Client: The target is nucleoid-associated protein DCK95_05025 from Anaerolineae.

Target sequence: MARGQKGLMDSENLMGQMREMQEHLKVAQKELEKEEISADVRGGAIKITFTGAQECKSVEIDPELLKTLDAAALEGLMMDVINKGLDRVRKHTMKKLGPISGMGR

Starting nanobody: QVQLQESGGGLVQAGDSLRLSCAASGRDIFILQMGWFRQAPGKEREFVAGIVWIDGITHYADFVKGRFTISRDNVKNTVYLQMNSLKPEDTAVYYCAAVIVQLIGGRLILSLYWGQGTQVTVSS

Structure prediction before any mutation:
């Protein structure tokens, strides 16, 4: 429960509220470590899955697509899907931190 | 490393306006809140204004009485303090503060960061 104040910085007990945020952040960290976030390119023909803690769990490539690619094309698609996946992890992390950002108000 | 860069302070006359800026920089940062504190000589640092980053909800110290407005630019990671109708009592060093989570090696690290301070002097 937020402590109904004007925000963390407005608190007489700033360090106590920082400690409360840290405890909720630990819970969020544990959840992120278990959650899976995926991205794909070429209509799902290349799919990458990360945890919320940025651990790559899998890479899946459609063998039929692979037959049509040279190394340079595959390298470009892999860069795209990796960056897309990491961007999705960042956005998911931001949403997870949303409830914590208002804690203490 | 996370850095806060303040600007916009100066010497003005009573009744004038100033706008302070504070930009947060750093790799893989998530700003939770930003705000302003001030400290006049011989006094304790006191809260001025703050903003919750994700929803933009603002908070002000009672002495502000509508004279100051805090705002943010999400793209530039910058908070502003528009100070109108300045009084000699507003003379202080103004500090930017930020509650930031940094993602380092897949781990979330919560910290409170302070700017170096910018002097605001209001002459009568």
């Amino acid at each position: 429960m937020a402590r109904g104040q004007k925000g963390l910085m407005d608190s007489e007990n700033l360090m106590g509220q920082m400690r409360e945020m840290q405890e909720h952040l630990k819970v969020a960290q544990k959840e992120l470590e278990k959650e899976e976030i995926s991205a794909d390119v070429r209509g799902g023909a290349i799919k990458i899955t990360f945890t919320g803690a940025q651990e790559c769990k899998s890479v899946e490539i459609d063998p039929e697509l692979l037959k049509t690619l040279d190394a340079a094309a595959l390298e470009g698609l892999m860069m795209d899907v990796i960056n897309k996946g990491l961007d999705r992890v960042r956005k998911h992390t931001m949403k997870k931190l949303g409830p914590i950002s208002g804690m203490g108000r | 490393q996370v850095q806060l860069q303040e600007s916009g302070g100066g010497l003005v006359q009573a009744g004038d306006s100033l706008r302070l800026s504070c930009a947060a920089s750093g790799r893989d940062i998530f700003i939770l809140q930003m705000g302003w504190f001030r400290q006049a000589p011989g006094k304790e640092r006191e809260f001025v204004a703050g903003i919750v980053w994700i929803d933009g909800i603002t908070h002000y110290a009672d002495f502000v009485k509508g004279r100051f407005t805090i705002s943010r630019d999400n793209v530039k990671n910058t908070v502003y303090l528009q100070m109108n109708s300045l009084k000699p009592e507003d003379t202080a060093v103004y500090y930017c503060a930020a509650v930031i989570v940094q993602l380092i090696g897949g781990r979330l690290i919560l910290s409170l960061y302070w700017g170096q301070g910018t002097q605001v002097t209001v002459s009568s």

Consultant: Every structure and outcome here reflects a computational prediction of the interface, not a laboratory measurement.

Client: In the first trial, are the binder mutations F30N, D55Y and A97I likely to hurt the interaction?

Consultant: No, predicted binding stays about the same, so the starting sequence remains the working design. In CDR1, F30 lies against target R90, T93, M94 and L97, while asparagine reaches only L97. In CDR2, Y55 trades a salt bridge to target R105 for contacts with Q5 and G98, perhaps compensating. Framework position 97 touches target M9 either way.

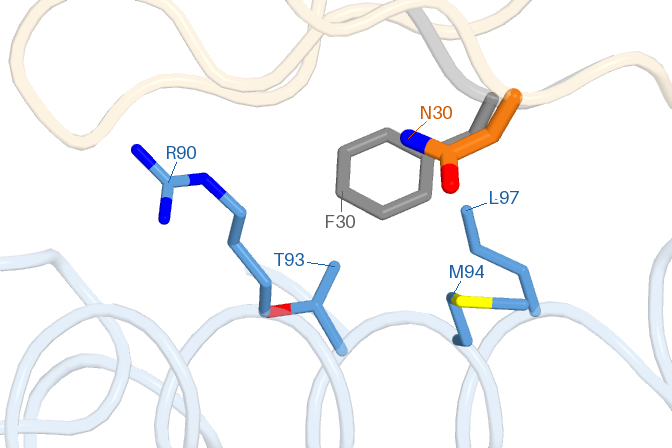
F30N beside target R90, T93, M94 and L97, with the old side chain gray, the new one orange and target residues blue. In every panel, a dashed line is a polar contact in that particular model; a bond that most other predictions lack is treated as absent in the text.

Client: Do A98F, G106D and L112F bring a gain in affinity?

Consultant: No, predicted affinity falls sharply. In CDR3, F98 finds no stable partner, D106 keeps the backbone hydrogen bond to target Q29, and F112 still meets target L14 and M18. Elsewhere, binder D28 loses target R90 and binder L108 loses target L32. The added rings may disturb how the loop sits.

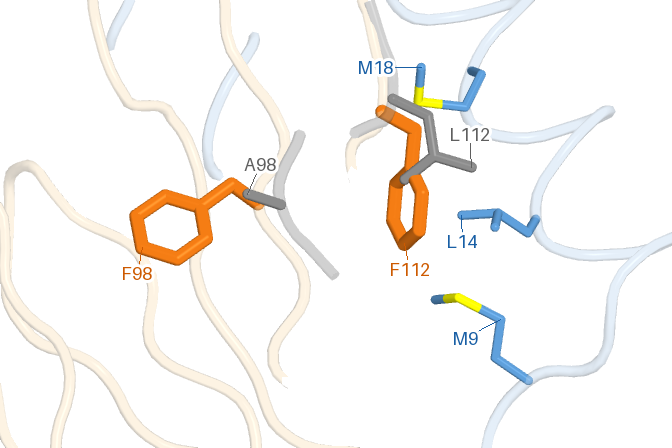
L112F and A98F with target M9, L14 and M18.

Client: What's the binding outcome of D28T, G35Y and I54S?

Consultant: A predicted improvement, and this becomes the working design. T28 gives up the salt bridge to target R90. In CDR1, Y35 rests against target L14, where glycine only grazed M9. In CDR2, S54 turns a faint contact into a hydrogen bond with target S101. Either addition could contribute.

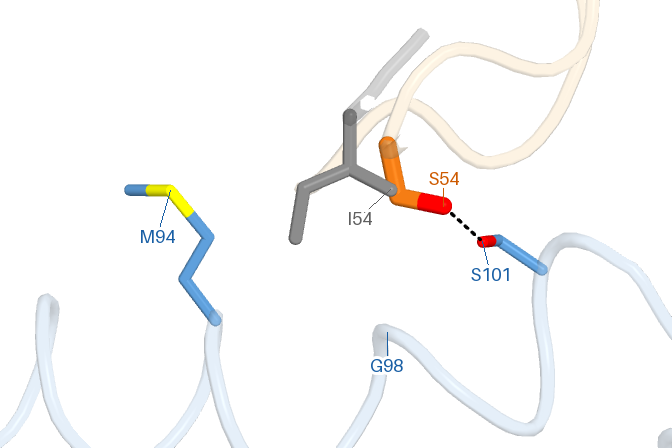
I54S with target M94, G98 and S101.

Client: How does the T28D, V101I and S111V variant fare against the working design?

Consultant: It is predicted to fare worse. D28 regains its salt bridge to target R90. In CDR3, I101 meets target L25 and L97 as valine did, and position 111 still only brushes target M18. However, binder F30 loses target R90 and T93, and that lost packing may outweigh the charge pair.

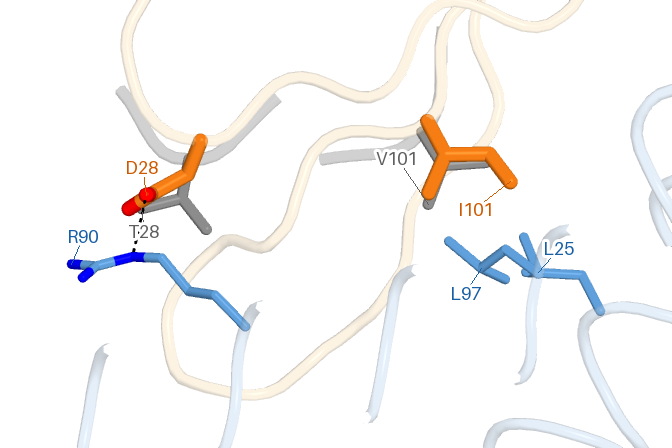
V101I and T28D with target L25, R90 and L97.

Client: Is V101I with L103Y enhancing, neutral or detrimental?

Consultant: Strongly detrimental in the prediction. I101 keeps valine's partners. In CDR3, Y103 retains leucine's contact with target Q54 and adds hydrogen bonds to T93 and the G52 backbone, while binder L108 stops packing against target Q29. These contacts don't explain so large a drop.

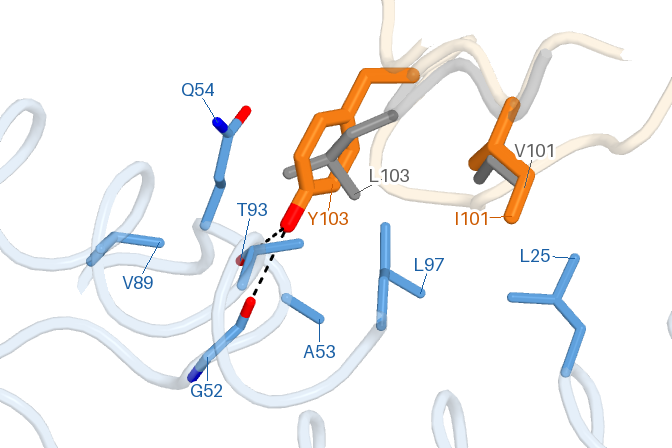
L103Y and V101I with target L25, G52, Q54, T93 and L97.

Client: Are T28D, F30I and V101I likely to hurt?

Consultant: No, the modelled interaction is about level, and the working design stays. The binder shifts: D28 pairs with target R90, I30 exchanges target R90 and T93 for S101, and I101 loses target L97. Binder L103 and L108 gain packing, possibly offsetting lost hydrogen bonds to target S101.

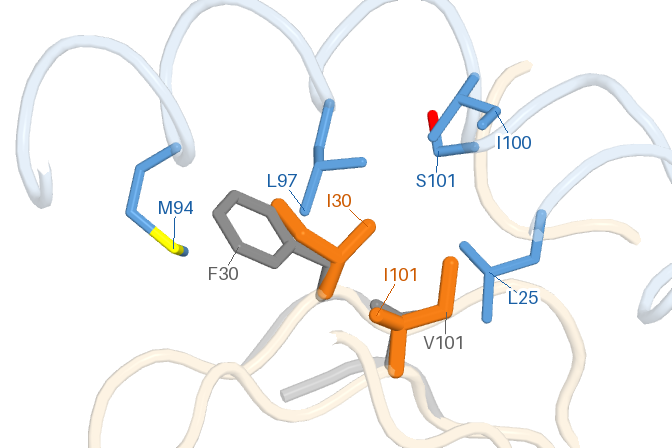
F30I and V101I near target L25, M94, L97 and S101, with the old binder laid onto the new pose.

Client: Do S54N, D55S and L110F raise affinity?

Consultant: No, predicted binding is far worse. The binder cannot be placed reliably, so its new contacts are unknown. Before, S54 bonded to target S101, D55 paired with target R105, and L110 in CDR3 nestled against target M18, M21 and Q22. Phenylalanine might fit that helix poorly, but its effect isn't isolated.

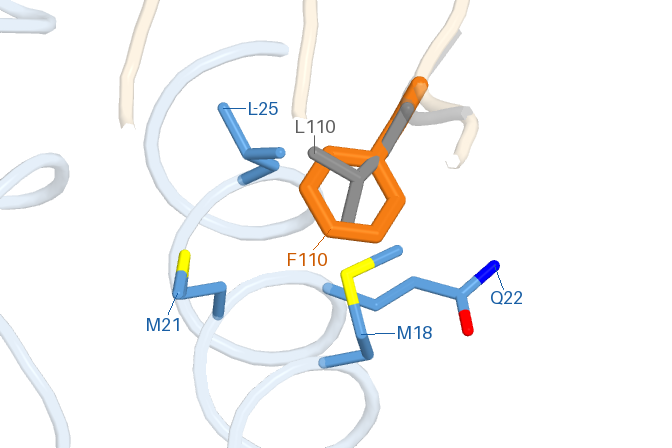
L110F with target M18, M21, Q22 and L25.

Client: What happens to binding with F30I and L103Y?

Consultant: A predicted reduction. I30 holds target M94 and L97 but lacks the ring's reach to R90 and T93. Y103 adds target A53 and a bond to the G52 backbone, while binder L108 loses target L32. As before, a tyrosine here may interfere with the neighbouring leucine's packing.

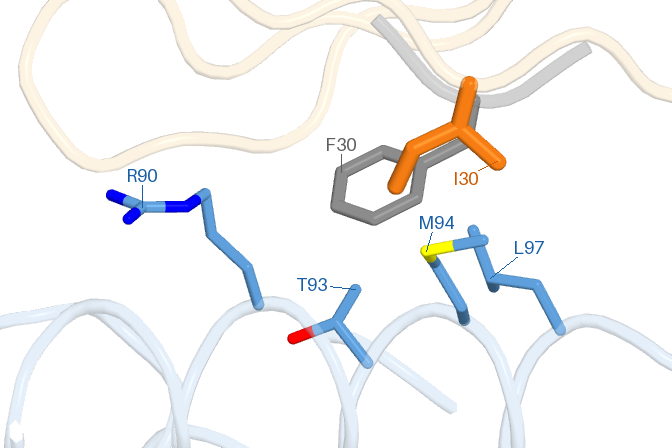
F30I with target R90, T93, M94 and L97.

Client: How does a variant with Y35N, L103Y and S111P compare?

Consultant: It fares far worse in the prediction, with no dependable arrangement of the complex. Y35N removes the ring that met target L14, and L103Y enlarges the residue beside target Q54. S111 hardly touched the target, but proline restricts the backbone and could distort CDR3.

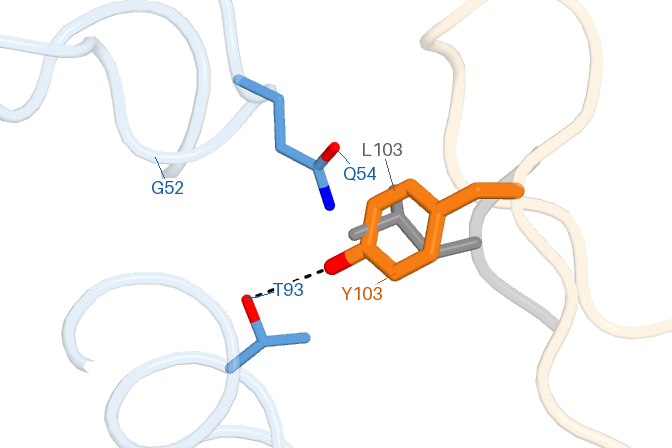
L103Y with target G52, Q54 and T93.

Client: How would you classify G106R, L110G and L112G?

Consultant: Strongly detrimental to predicted affinity. R106 adds contacts with target A53 and E55, but the glycines give up the leucines' packing across target L14, M18, M21 and Q22, leaving little beyond a backbone bond to Q22. Uncovering this largely hydrophobic helix face and loosening CDR3 are both plausible costs.

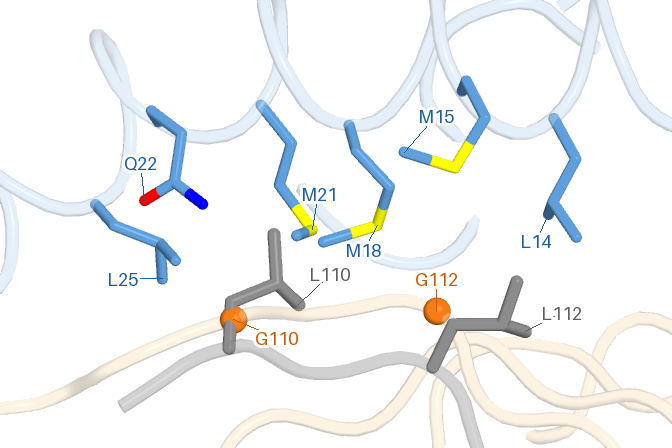
L110G and L112G with target L14, M18, M21 and Q22.

Client: Would D55Y, L108Y and L112I hurt the interaction?

Consultant: No, they are predicted to help, and all enter the working design. Y108 keeps leucine's contacts with target L25 and L32, reaches A53, and hydrogen bonds to T93 and the G52 backbone. A ring tipped with a hydroxyl seems suited to this partly polar site, though it isn't tested alone. I112 still covers target L14 and M18, Y55 swaps target R105 for G98, and binder S54 loses its bond to target S101.

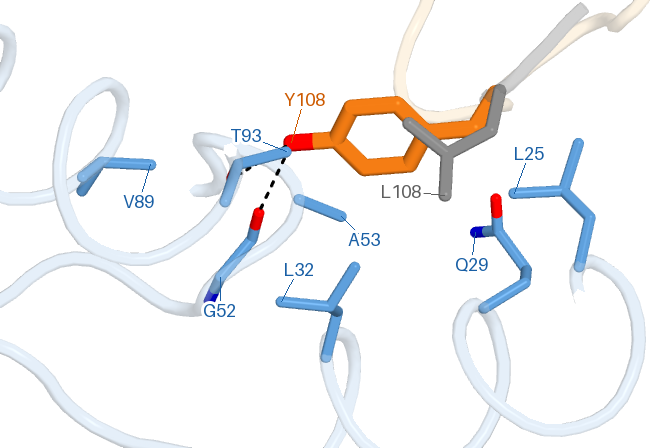
L108Y with target L25, Q29, L32, G52, A53 and T93.

Client: Is S54N with Y55R a gain in affinity?

Consultant: No, computed affinity is about unchanged, so neither is kept. N54 hydrogen bonds to target S101 and the G98 backbone, which serine only skimmed. R55 loses tyrosine's hold on target G98 and brings a positive charge near target R105. Repulsion may cancel the new bonds.

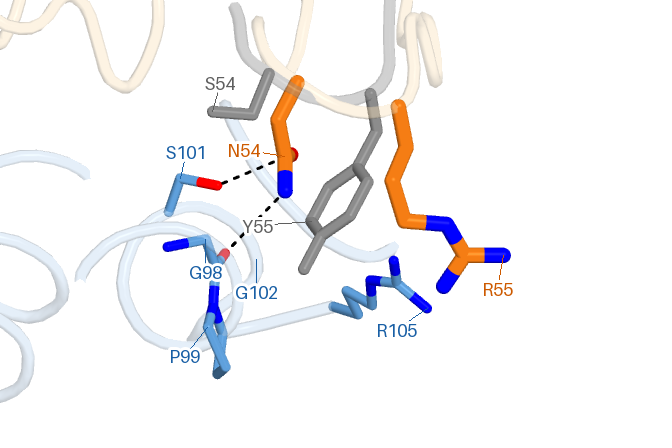
Y55R and S54N with target G98, S101 and R105.

Client: What's the outcome of Q33F, G106S and S111W?

Consultant: A reduction in predicted binding. In CDR1, F33 still meets target M21 but cannot make glutamine's hydrogen bond to the target S101 backbone. S106 preserves the backbone bond to target Q29, and W111 makes only glancing contact. Binder I29 also loses its backbone bond to target R90, so missing polar anchors may matter.

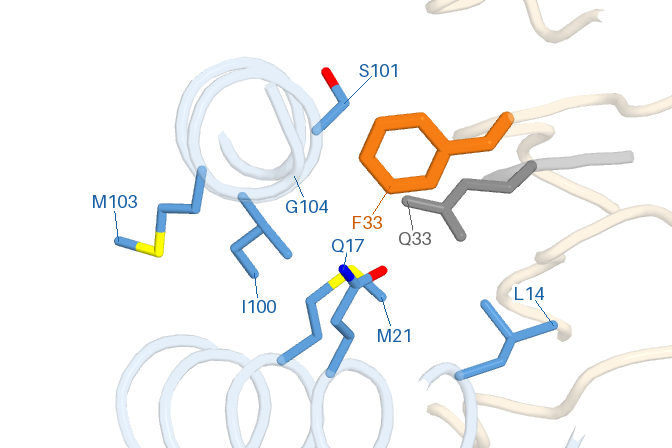
Q33F with target Q17, M21, S101 and G104.

Client: How does I29N with Y55V fare?

Consultant: Worse, by the prediction. In CDR1, N29 loses isoleucine's backbone bond to target R90, and V55 loses tyrosine's contacts with target G98. Neither finds a lasting replacement. Since asparagine has the same backbone atoms, isoleucine's side chain may help position the loop.

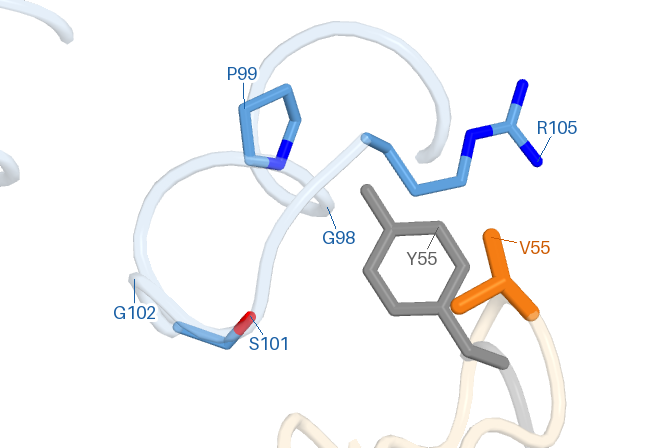
Y55V with target G98, S101 and R105.

Client: Are Y55D, V101L and Y108L enhancing, neutral or detrimental?

Consultant: Strongly detrimental, as modelled. L108 loses tyrosine's hydrogen bonds to target G52 and T93 and much of its packing. D55 has no regular partner, while L101 keeps target L25 and L97. The binder shifts, and its I29 and F30 lose target R90. This fits an anchoring role for Y108, although the larger residue at 101 could contribute.

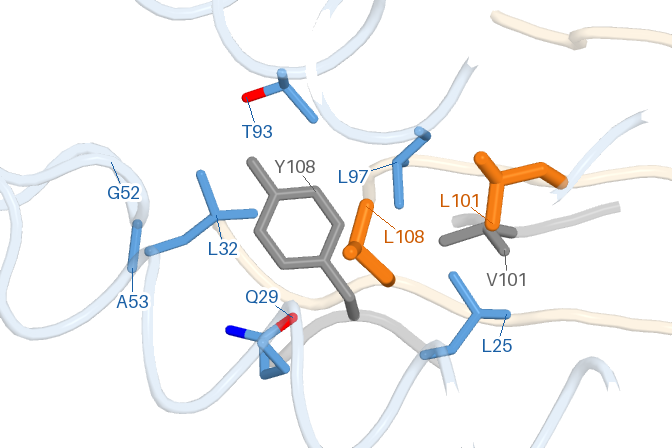
Y108L and V101L with target L25, L32, G52, T93 and L97.

Client: Are F30P, S54T and L110P likely to weaken the interaction?

Consultant: Yes, they are predicted to weaken it greatly, and no trustworthy pose emerges. Prolines replace F30, which covered the target helix from R90 to L97, and L110, which covered target M18, M21 and Q22. They could both remove packing and bend the loops. S54T alters a residue that made little contact.

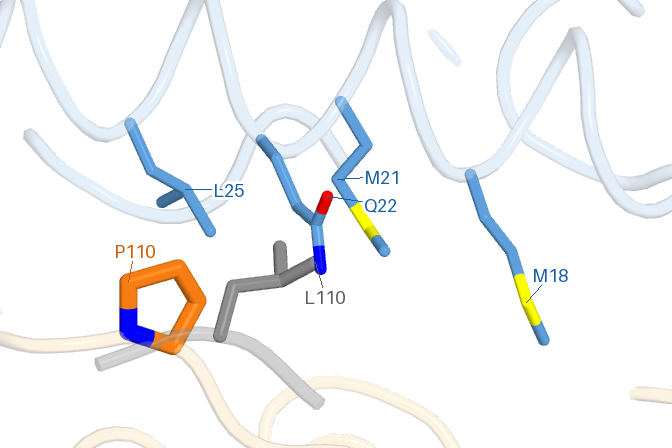
L110P with target M18, M21, Q22 and L25.

Client: Do I29N, L103G and I112V improve affinity?

Consultant: No, expected affinity drops steeply. N29 again loses the bond to target R90, G103 scarcely reaches target Q54, and V112 keeps target M18 but loses L14. Binder Y108 picks up target Q54, apparently too little to offset the trimmed hydrophobic side chains.

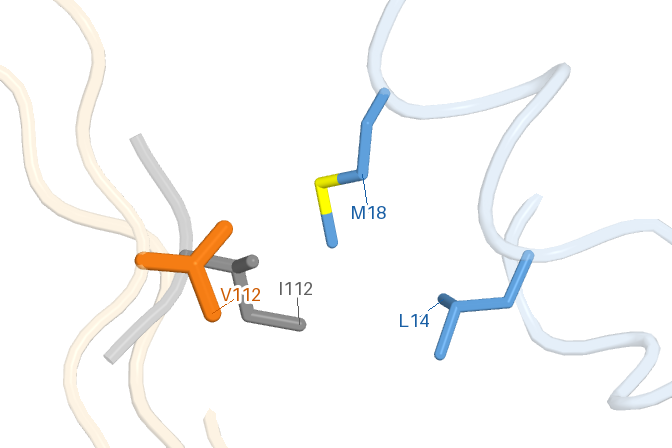
I112V with target L14 and M18.

Client: What's the binding outcome of T28D and Y55D?

Consultant: A predicted improvement, and both are kept. Like threonine, D28 only grazes target Q54, and it forms no salt bridge here. D55 gives up tyrosine's contacts with target G98 without replacing them. Binder S54 regains its hydrogen bond to target S101, which may help, but the aspartates' own contacts don't explain the gain.

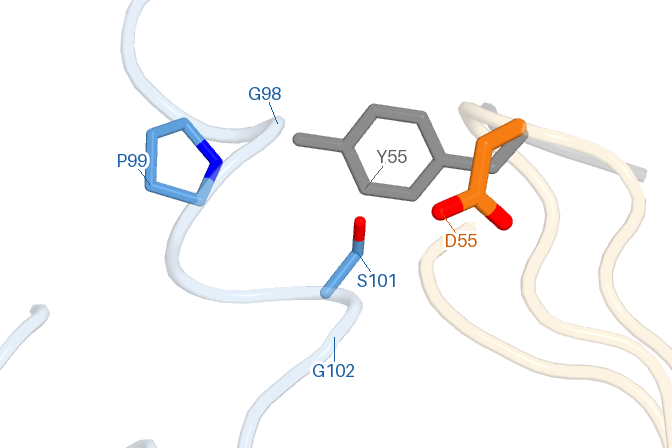
Y55D with target G98, P99, S101 and G102.

Client: Which design is best overall?

Consultant: That last working design, predicted to bind far better than the start, with a confidently modelled interface. Positions 28 and 55 are back to aspartate, leaving G35Y, I54S, L108Y and L112I as the net mutations.

Final sequence: QVQLQESGGGLVQAGDSLRLSCAASGRDIFILQMYWFRQAPGKEREFVAGIVWSDGITHYADFVKGRFTISRDNVKNTVYLQMNSLKPEDTAVYYCAAVIVQLIGGRYILSIYWGQGTQVTVSS

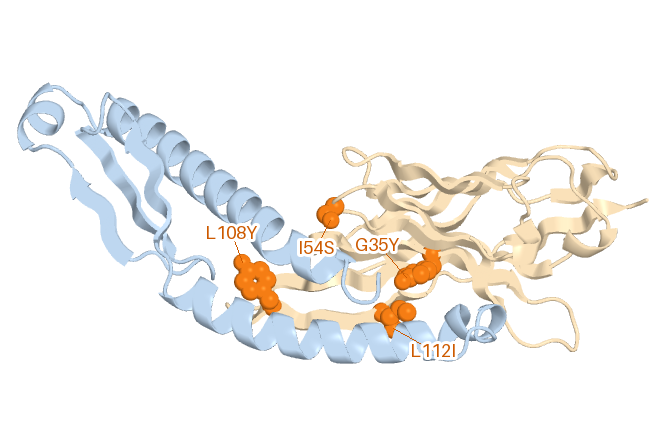
The final complex, with the target pale blue, the binder pale orange and side chains that differ from the start as orange spheres.

Client: What does this target want from a binder?

Consultant: The predictions favor hydrophobic cover for its helices. Binder V99, L110 and I112 supply aliphatic side chains along target L14, M18 and M21, joined by the Y35 ring at L14. Binder F30 spans target R90 to L97, with V101 also against L97, and binder L103 rests on target Q54.

They also favor hydrogen bonds around that packing: binder Y108 to target G52 and T93, binder Q33 and S54 to target S101, and the binder backbone at 29 to target R90 and at 106 and 108 to target Q29. Salt bridges from binder 28 and 55 appear dispensable.

They disfavor combinations that put proline in the contacting loops, shrink binder 103, 110 or 112, or place aromatic rings at 33, 103, 110 or 112. Enlarging binder V101 never accompanies a gain. Because the mutations come in groups, each preference for a single position remains an inference.